# Designing an antibody Fv against a DNA-binding protein

Target, a DNA-binding protein or one domain of it (residues written without a prefix): MSEILTPKEVQKKYDWSYMTWYRKREECLVSPYKDAIVMESQRRCHVKAKRFEEFLEWKSQQIYNEQFGLV

Starting Fv (heavy chain H:, light chain L:, each numbered sequentially): VH: QVQLVQSGPEVKKPGASVKVSCKASGYTFTSNDISWVRQAPGQGLEWLGWIDPKSGDTNYAQKFQGRVTMTTDTSTSTASMELRSLRSDDTAVYYCARANDLSSSYSSYFTVLALDPWGQGTLVTVSS VL: DIQMTQSPVSLSASVGDRVTITCRASQSVYRPLNWYQQKPGRAPKLLIYYASNLHTGGPSRFSGRGSETEFSLTISSLQPEDFATYYCQQMFDDTDTFGQGTKLEIK

The predicted pose of the binder on its target:
Amino acid sequence: MSEILTPKEVQKKYDWSYMTWYRKREECLVSPYKDAIVMESQRRCHVKAKRFEEFLEWKSQQIYNEQFGLV
Amino acid sequence: QVQLVQSGPEVKKPGASVKVSCKASGYTFTSNDISWVRQAPGQGLEWLGWIDPKSGDTNYAQKFQGRVTMTTDTSTSTASMELRSLRSDDTAVYYCARANDLSSSYSSYFTVLALDPWGQGTLVTVSS
Amino acid sequence: DIQMTQSPVSLSASVGDRVTITCRASQSVYRPLNWYQQKPGRAPKLLIYYASNLHTGGPSRFSGRGSETEFSLTISSLQPEDFATYYCQQMFDDTDTFGQGTKLEIK
Repeated sequence: MSEILTPKEVQKKYDWSYMTWYRKREECLVSPYKDAIVMESQRRCHVKAKRFEEFLEWKSQQIYNEQFGLV
Repeated sequence: QVQLVQSGPEVKKPGASVKVSCKASGYTFTSNDISWVRQAPGQGLEWLGWIDPKSGDTNYAQKFQGRVTMTTDTSTSTASMELRSLRSDDTAVYYCARANDLSSSYSSYFTVLALDPWGQGTLVTVSS
Repeated sequence: DIQMTQSPVSLSASVGDRVTITCRASQSVYRPLNWYQQKPGRAPKLLIYYASNLHTGGPSRFSGRGSETEFSLTISSLQPEDFATYYCQQMFDDTDTFGQGTKLEIK
């Protein structure tokens, strides 16, 4: 059973501004890890903590790969 | 096709309350938030808040917190906004508008919202 | 919390002119920034959404640009029907706040 976080709890966990959270949410929603974000309405969501952490690890690997020409 | 039709004009005295209704047609009422916006004579647009018809969740502008209540009736596809403790500077045209999801026109992966369409407006006049 | 400031507040121009209206946010709103056109006695109409996308049926002379804190609406060749008030609106955070408007008048 994975932990469920609100957007504010995600911001606190990672010490992120709202802007950083918003950009990560948008990036996640266009990634293979989009299921980490569960939309409750047009404007509200909750975050599956473990799956979202997997997204962040995947995103970090993508940035590394681009920086060193592996993609 | 998609329409928002608002209730008629209201004249109120200071201290009273007003309730403006907004009947939606041409789409699935519960799929889009309704936003409320007002415009005082000769002034710009001022956002009051929005309501999610599916859950009843609301978010009110800080200025109106405690004075405004937004509700919906899904059986009649009607959104309502009540403003209490009216003052003369509450005289304005009050609009409802649908938060339309334009994602399919732009992106299928995340929500792109804009207010479309708008109701015709309801003039609320507050005078002694 | 996010304030949207439009400039100019009003503008006089002639038919055929190129007009640019700006909208500045007090903090970054990324790209969820919409533009509305309002004619006297009428409800506003959606013109541009998500900073740069022309709403279906809108005239191609209208374009939007920008991101983060600075956005603009440009009318490439002003027509008589374009004399109206224009509003920007952010929908980035959980609020739907508007700029104060720019009234575009015929010279």

Every structure and binding outcome here is a prediction from computer modelling, not a measurement.

## 1. H:T58N + H:L113D + L:D93F

The starting Fv is the first reference, and its placement on the target is too uncertain to assign contacts. How do these mutations in CDR-H2, CDR-H3 and CDR-L3 change predicted affinity?

Result: They probably lower it. The candidate has no reliable placement either, so contacts cannot explain the decline, and no single mutation can be blamed.

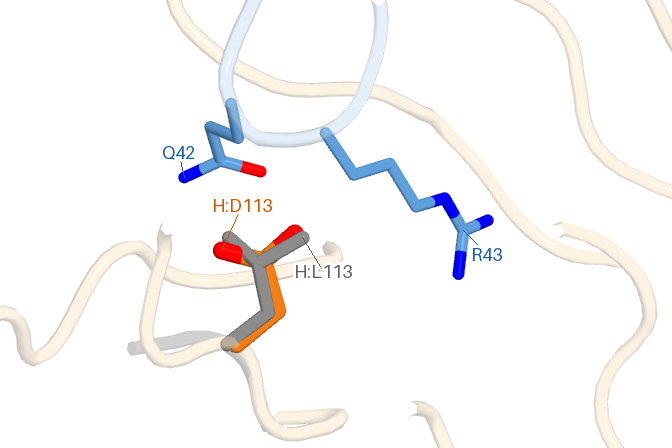
H:L113D near target Q42 and R43, with the old binder overlaid on the new pose; in all close-ups the old side chain is gray, the new one orange and the target blue. Only one of the repeated predictions is pictured each time, with dashes for its possible hydrogen bonds; the text follows the consensus of the predictions, so the two can differ.

## 2. H:A99M

H:A99 is a small CDR-H3 residue with no dependable contacts. Does a long, flexible methionine here strengthen binding?

Result: No, predicted binding gets weaker. The binding mode remains unresolved, leaving no structural explanation.

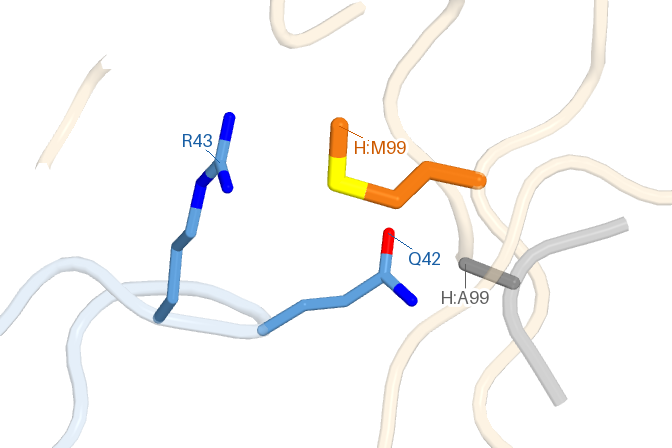
H:A99M beside target Q42 and R43.

## 3. L:D96A

L:D96 is in CDR-L3, its partners likewise unknown. Is trimming it to alanine a help, a hindrance or neither?

Result: A hindrance, according to the model. The mutation removes a negative charge, but with neither Fv reliably placed, the comparison cannot show what that charge does.

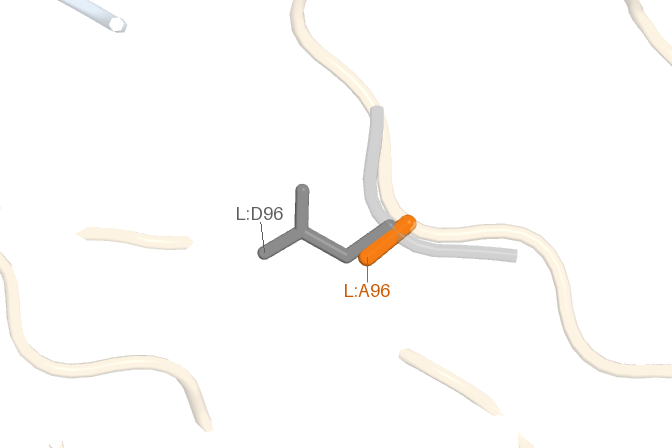
L:D96A, with the old binder overlaid on the new pose and no target residue near enough to draw.

## 4. H:D101S

H:D101 in CDR-H3 also has no assignable contacts. How does replacing it with a small, neutral serine change predicted affinity?

Result: It probably raises it greatly. The Fv now takes a defined position, with H:S101 hydrogen-bonded to Q42 in a target loop. A hydroxyl may suit this site because it can pair with the glutamine without the cost of stripping water from a charged group. This candidate becomes the reference.

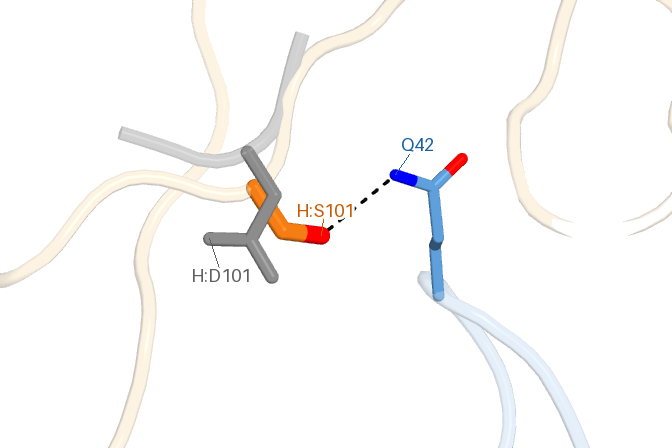
H:D101S beside target Q42.

## 5. H:D33Y + H:D57E + H:A99M

H:D33 in CDR-H1 forms a salt bridge with R43 and a backbone hydrogen bond with Q42. H:D57 in CDR-H2 has no lasting contact, while H:A99 makes a backbone hydrogen bond with Q42. Does changing all three strengthen binding?

Result: Yes, predicted binding is stronger. H:Y33 gives up the salt bridge but keeps the backbone bond, hydrogen-bonds to S41 and lies against S41, Q42 and R43. The longer H:E57 reaches R44, on a target strand, to form a salt bridge. H:M99 keeps its backbone bond and leans on R43, and L:D93 gains a backbone bond with R43.

Fuller coverage of this segment plausibly explains the gain, though this comparison cannot divide the credit. The candidate becomes the reference, carrying these mutations along with H:D101S.

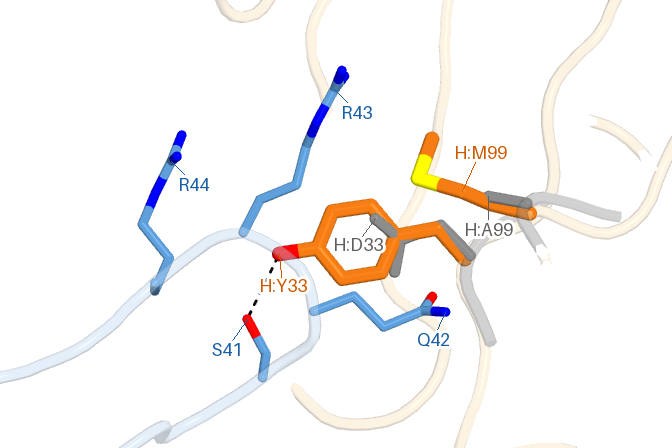
H:D33Y and H:A99M with target S41, Q42, R43 and R44.

## 6. H:Y33R + H:S101G + L:D94I

H:Y33 covers S41 through R43, and H:S101 bonds to Q42. L:D94 in CDR-L3 has a salt bridge with R44 and a backbone hydrogen bond with R43. Is this trio a help, a hindrance or neither?

Result: A large hindrance in the prediction. The Fv binds in a different pose, where H:R33 bonds to the backbone of K12, H:G101 has no stable partner and L:I94 only grazes E9, K12 and K13. Adding a positive charge while removing an acid and a hydroxyl probably spoils the match to the arginine-bearing segment.

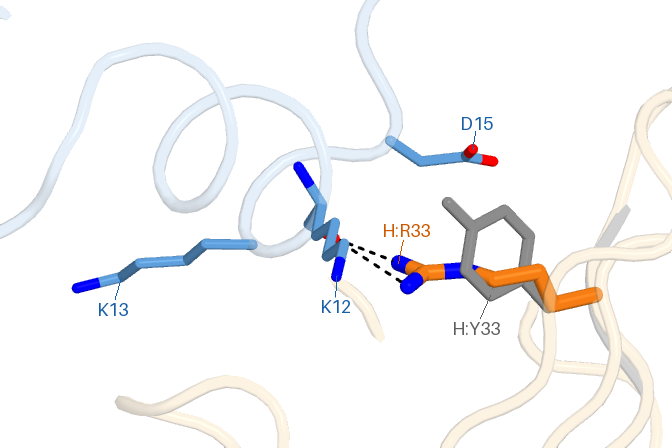
H:Y33R near target K12, K13 and D15, with the old binder overlaid on the new pose.

## 7. H:Y33D

H:Y33 rests along S41, Q42 and R43, hydrogen-bonding to the first two. How does restoring the original aspartate alone change predicted affinity?

Result: It probably lowers it. H:D33 regains the R43 salt bridge and keeps the backbone bond with Q42, but the ring's packing and the S41 bond disappear. H:M99 shifts from R43 to Q42, and H:L113 and L:D93 lose their R43 contacts. The tyrosine's broad surface seems worth more here than a charge pair, perhaps because it also helps seat R43 against other binder residues.

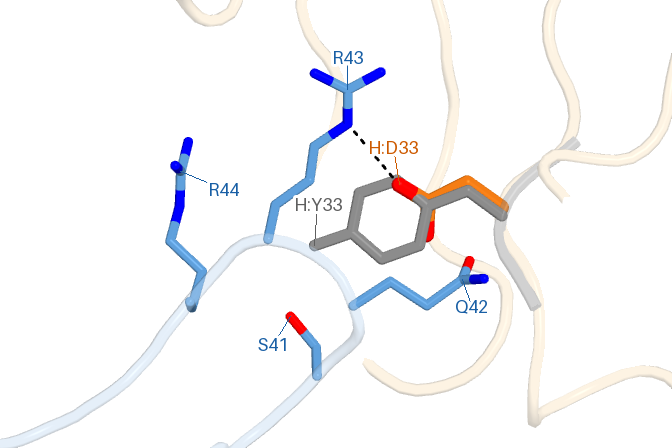
H:Y33D with target S41, Q42, R43 and R44.

## 8. H:L113E

H:L113 in CDR-H3 nestles against Q42 and R43. Does a glutamate next to that arginine strengthen binding?

Result: No, predicted binding gets much weaker, and the Fv no longer has a trustworthy placement. Leucine probably supplies a nonpolar surface for the hydrocarbon parts of these target side chains, where a charge would be costly to bury. The aspartate in candidate 1 fits this reading, although it comes with other mutations.

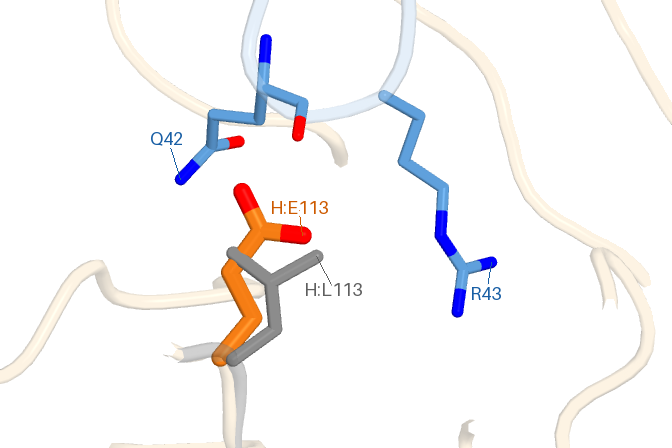
H:L113E near target Q42 and R43, with the variant overlaid on the reference pose.

## 9. H:S107T

H:S107 in CDR-H3 touches V30 on a target helix. Is the extra methyl group of threonine a help, a hindrance or neither?

Result: Neither, really, as modelled. H:T107 touches V30 too, so the site appears to accept either small residue. The reference keeps serine.

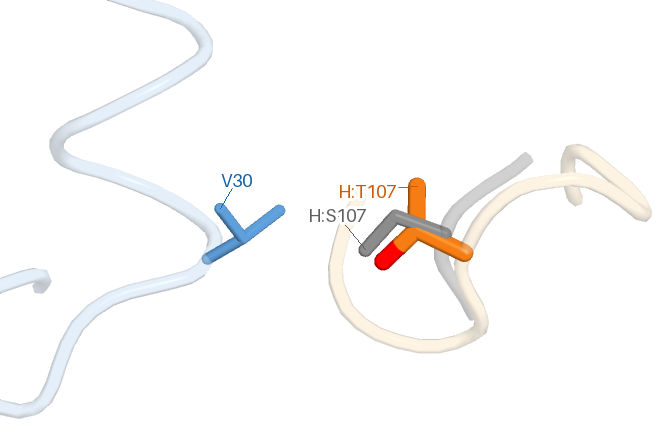
H:S107T beside target V30.

## 10. H:M99I + L:P32Q + L:D93T

H:M99 contacts R43 and makes a backbone bond with Q42. L:P32 in CDR-L1 sits against the helical residue Y22, and L:D93 has a backbone bond with R43. How does this combination change predicted affinity?

Result: It probably lowers it. H:I99 retains only the backbone bond, and L:T93 merely brushes R43. L:Q32 stays against Y22 and adds a hydrogen bond, but H:F110 loses contact with L29 and L:Y50 loses its bond to E26. Small disruptions across the interface may outweigh the new bond, with no single mutation shown to be responsible.

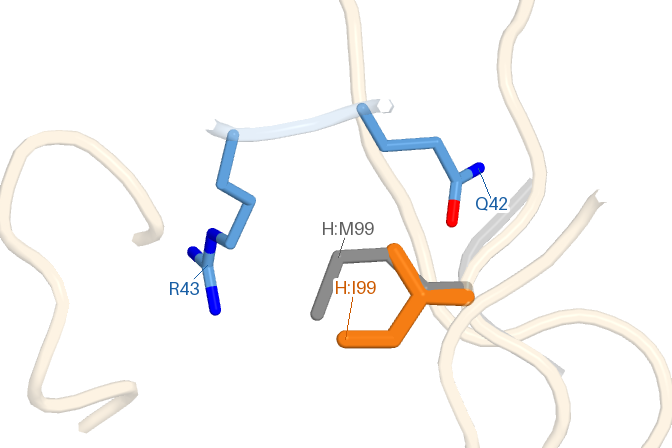
H:M99I beside target Q42 and R43.

## 11. L:D96Y

In the current reference, L:D96 forms a salt bridge with R43. Does tyrosine here strengthen binding?

Result: No, predicted binding gets much weaker. L:Y96 hydrogen-bonds to R43, but the charge pairing is gone. H:M99 and L:D93 also lose their R43 contacts, and L:D94 loses its salt bridge with R44. A compact acid probably holds R43 in a way that a neutral ring cannot, so the exchange favored at H:33 does not transfer to this position.

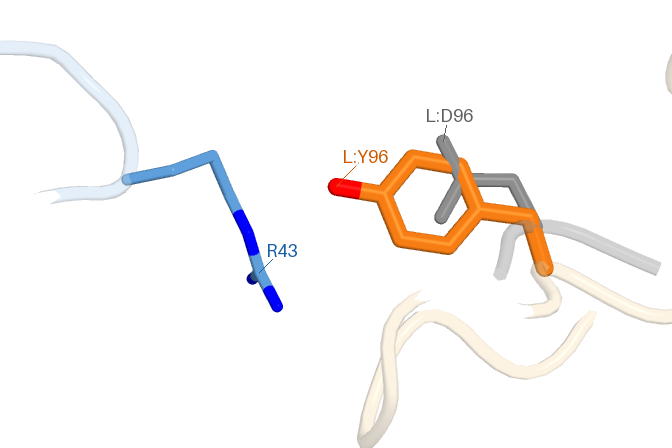
L:D96Y beside target R43.

## 12. H:M99S

H:M99 lies against R43 and makes a backbone bond with Q42. Is shrinking it to serine a help, a hindrance or neither?

Result: Neither, really, by the prediction. H:S99 keeps the backbone bond, while the packing with R43 and the L:D93 backbone bond both vanish at little apparent cost. Alanine, methionine, isoleucine and serine all make the Q42 bond, and methionine alone gives no benefit in candidate 2, so its side chain probably contributes little. The reference is unchanged.

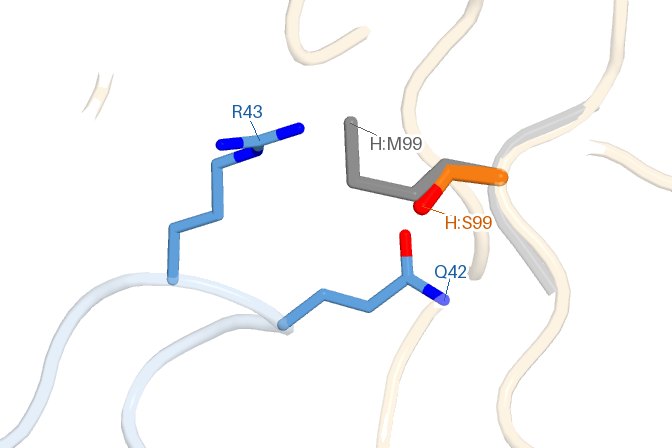
H:M99S beside target Q42 and R43.

## 13. H:N32R + H:Y33F + L:F92H

H:N32 in CDR-H1 touches Q42, and H:Y33 spans S41 through R43. L:F92 in CDR-L3 lies against the helical residues Y18, M19 and Y22, with a backbone bond to Y18. How do these mutations change predicted affinity?

Result: They probably lower it sharply. The Fv adopts another pose, with H:F33 against Y18 and Y22, H:R32 just skimming Y22 and E26, and L:H92 lacking a steady partner. The added positive charge, the missing hydroxyl and the more polar ring at L:92 could each contribute.

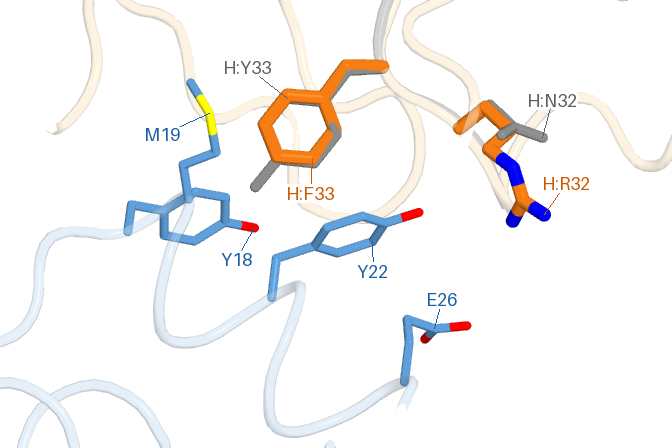
H:Y33F and H:N32R near target Y18, M19, Y22 and E26, with the old binder overlaid on the new pose.

## 14. L:S28T + L:P32E + L:D96G

In CDR-L1, L:S28 grazes M19 and L:P32 rests on Y22, while L:D96 in CDR-L3 pairs with R43. Does this set strengthen binding?

Result: No, predicted binding gets much weaker. L:T28 makes fuller contact with M19 and L:E32 hydrogen-bonds to Y22, but L:G96 holds nothing consistently. The pose shifts, separating H:F110 from V30 and L:Y30 from M19 and R23. Loss of the acid is a plausible cause, since every candidate replacing L:D96 fares worse, though removing the rigid proline may matter too.

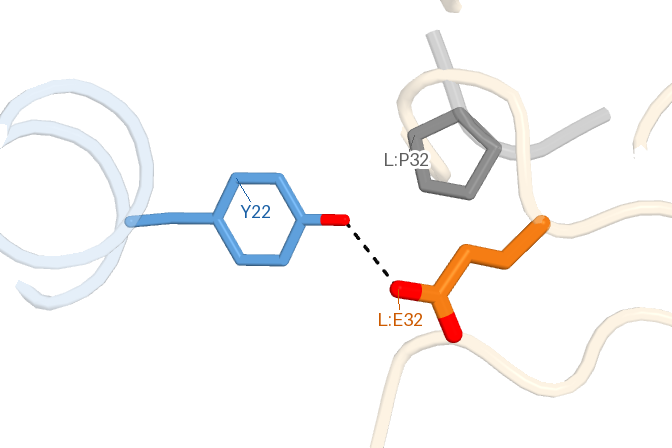
L:P32E beside target Y22.

## 15. H:F110L + L:Y50P + L:F92K

H:F110 in CDR-H3 covers E26, L29 and V30. L:Y50 in CDR-L2 hydrogen-bonds to E26, and L:F92 sits against Y18, M19 and Y22. Is replacing these aromatics a help, a hindrance or neither?

Result: A large hindrance, as computed. H:L110 keeps the same partners, but L:P50 has no stable contact and L:K92 scarcely reaches Y18. L:Y30 and framework residue L:E68 lose their hold on R23, and L:P32 parts from Y22. The pattern suggests that the light chain's grip on the helical face is failing, although no mutation is isolated.

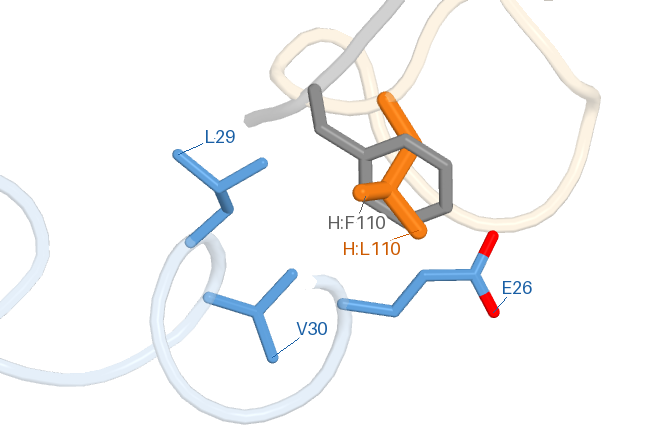
H:F110L with target E26, L29 and V30.

## 16. L:D94E

L:D94 has a salt bridge with R44 and a backbone bond with R43. How does a longer acid change predicted affinity?

Result: It probably leaves it about unchanged. L:E94 keeps the salt bridge and rests against R43, while the backbone bonds from L:94 and L:93 to R43 are lost. Charge seems to matter more here than exact length. The reference keeps aspartate.

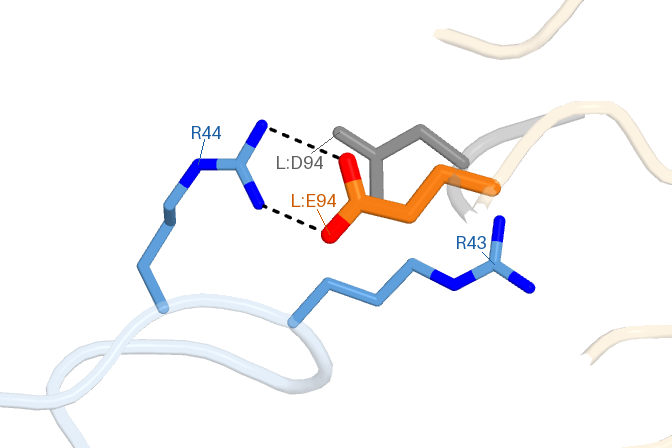
L:D94E with target R43 and R44.

## The best design

Candidate 5, carrying H:D33Y + H:D57E + H:A99M + H:D101S, is the best overall. It is predicted to bind far better than the starting Fv, with moderate confidence in the modelled interface.

Final sequence: VH: QVQLVQSGPEVKKPGASVKVSCKASGYTFTSNYISWVRQAPGQGLEWLGWIDPKSGETNYAQKFQGRVTMTTDTSTSTASMELRSLRSDDTAVYYCARMNSLSSSYSSYFTVLALDPWGQGTLVTVSS VL: DIQMTQSPVSLSASVGDRVTITCRASQSVYRPLNWYQQKPGRAPKLLIYYASNLHTGGPSRFSGRGSETEFSLTISSLQPEDFATYYCQQMFDDTDTFGQGTKLEIK

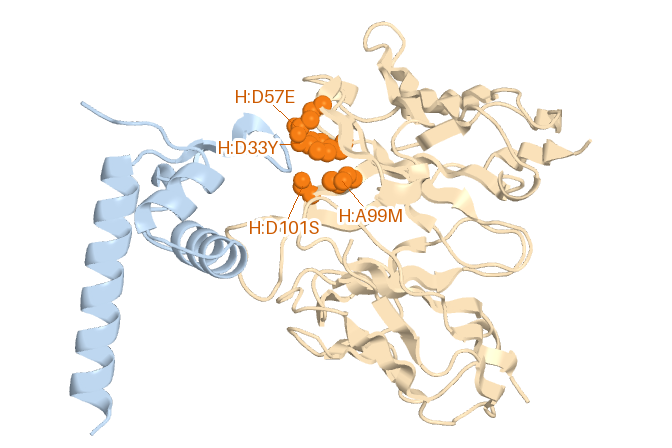
The final complex, with the target pale blue, the binder pale orange and side chains that differ from the start shown as orange spheres.

## What this target wants from a binder

The predictions favor a close, chemically varied fit around target S41 through R44. The best-supported choices, each tested alone, are serine at H:101 to bond with Q42, tyrosine at H:33 to cover S41 through R43, nonpolar leucine at H:113, and aspartate at L:96 to pair with R43. Acids at L:94 and H:57 meet R44. Either acid serves at L:94, while the contribution of H:E57 is not isolated.

On the helical face from Y18 to V30, the models favor aromatic and nonpolar cover from L:F92, L:Y30, L:P32 and H:F110, with L:Y50 bonding to E26 and L:E68 pairing with R23. This evidence is less direct, as it comes from modelled contacts and combined mutations. H:99 accepts methionine or serine, and H:107 accepts serine or threonine.

The predictions argue against acids at H:33, H:101 and H:113, despite the nearby arginines, and against giving up the acid at L:96. Combinations that put arginine in CDR-H1 or replace L:F92 with a polar residue also fare badly. A new hydrogen bond is unlikely to pay when it comes at the expense of the surrounding fit.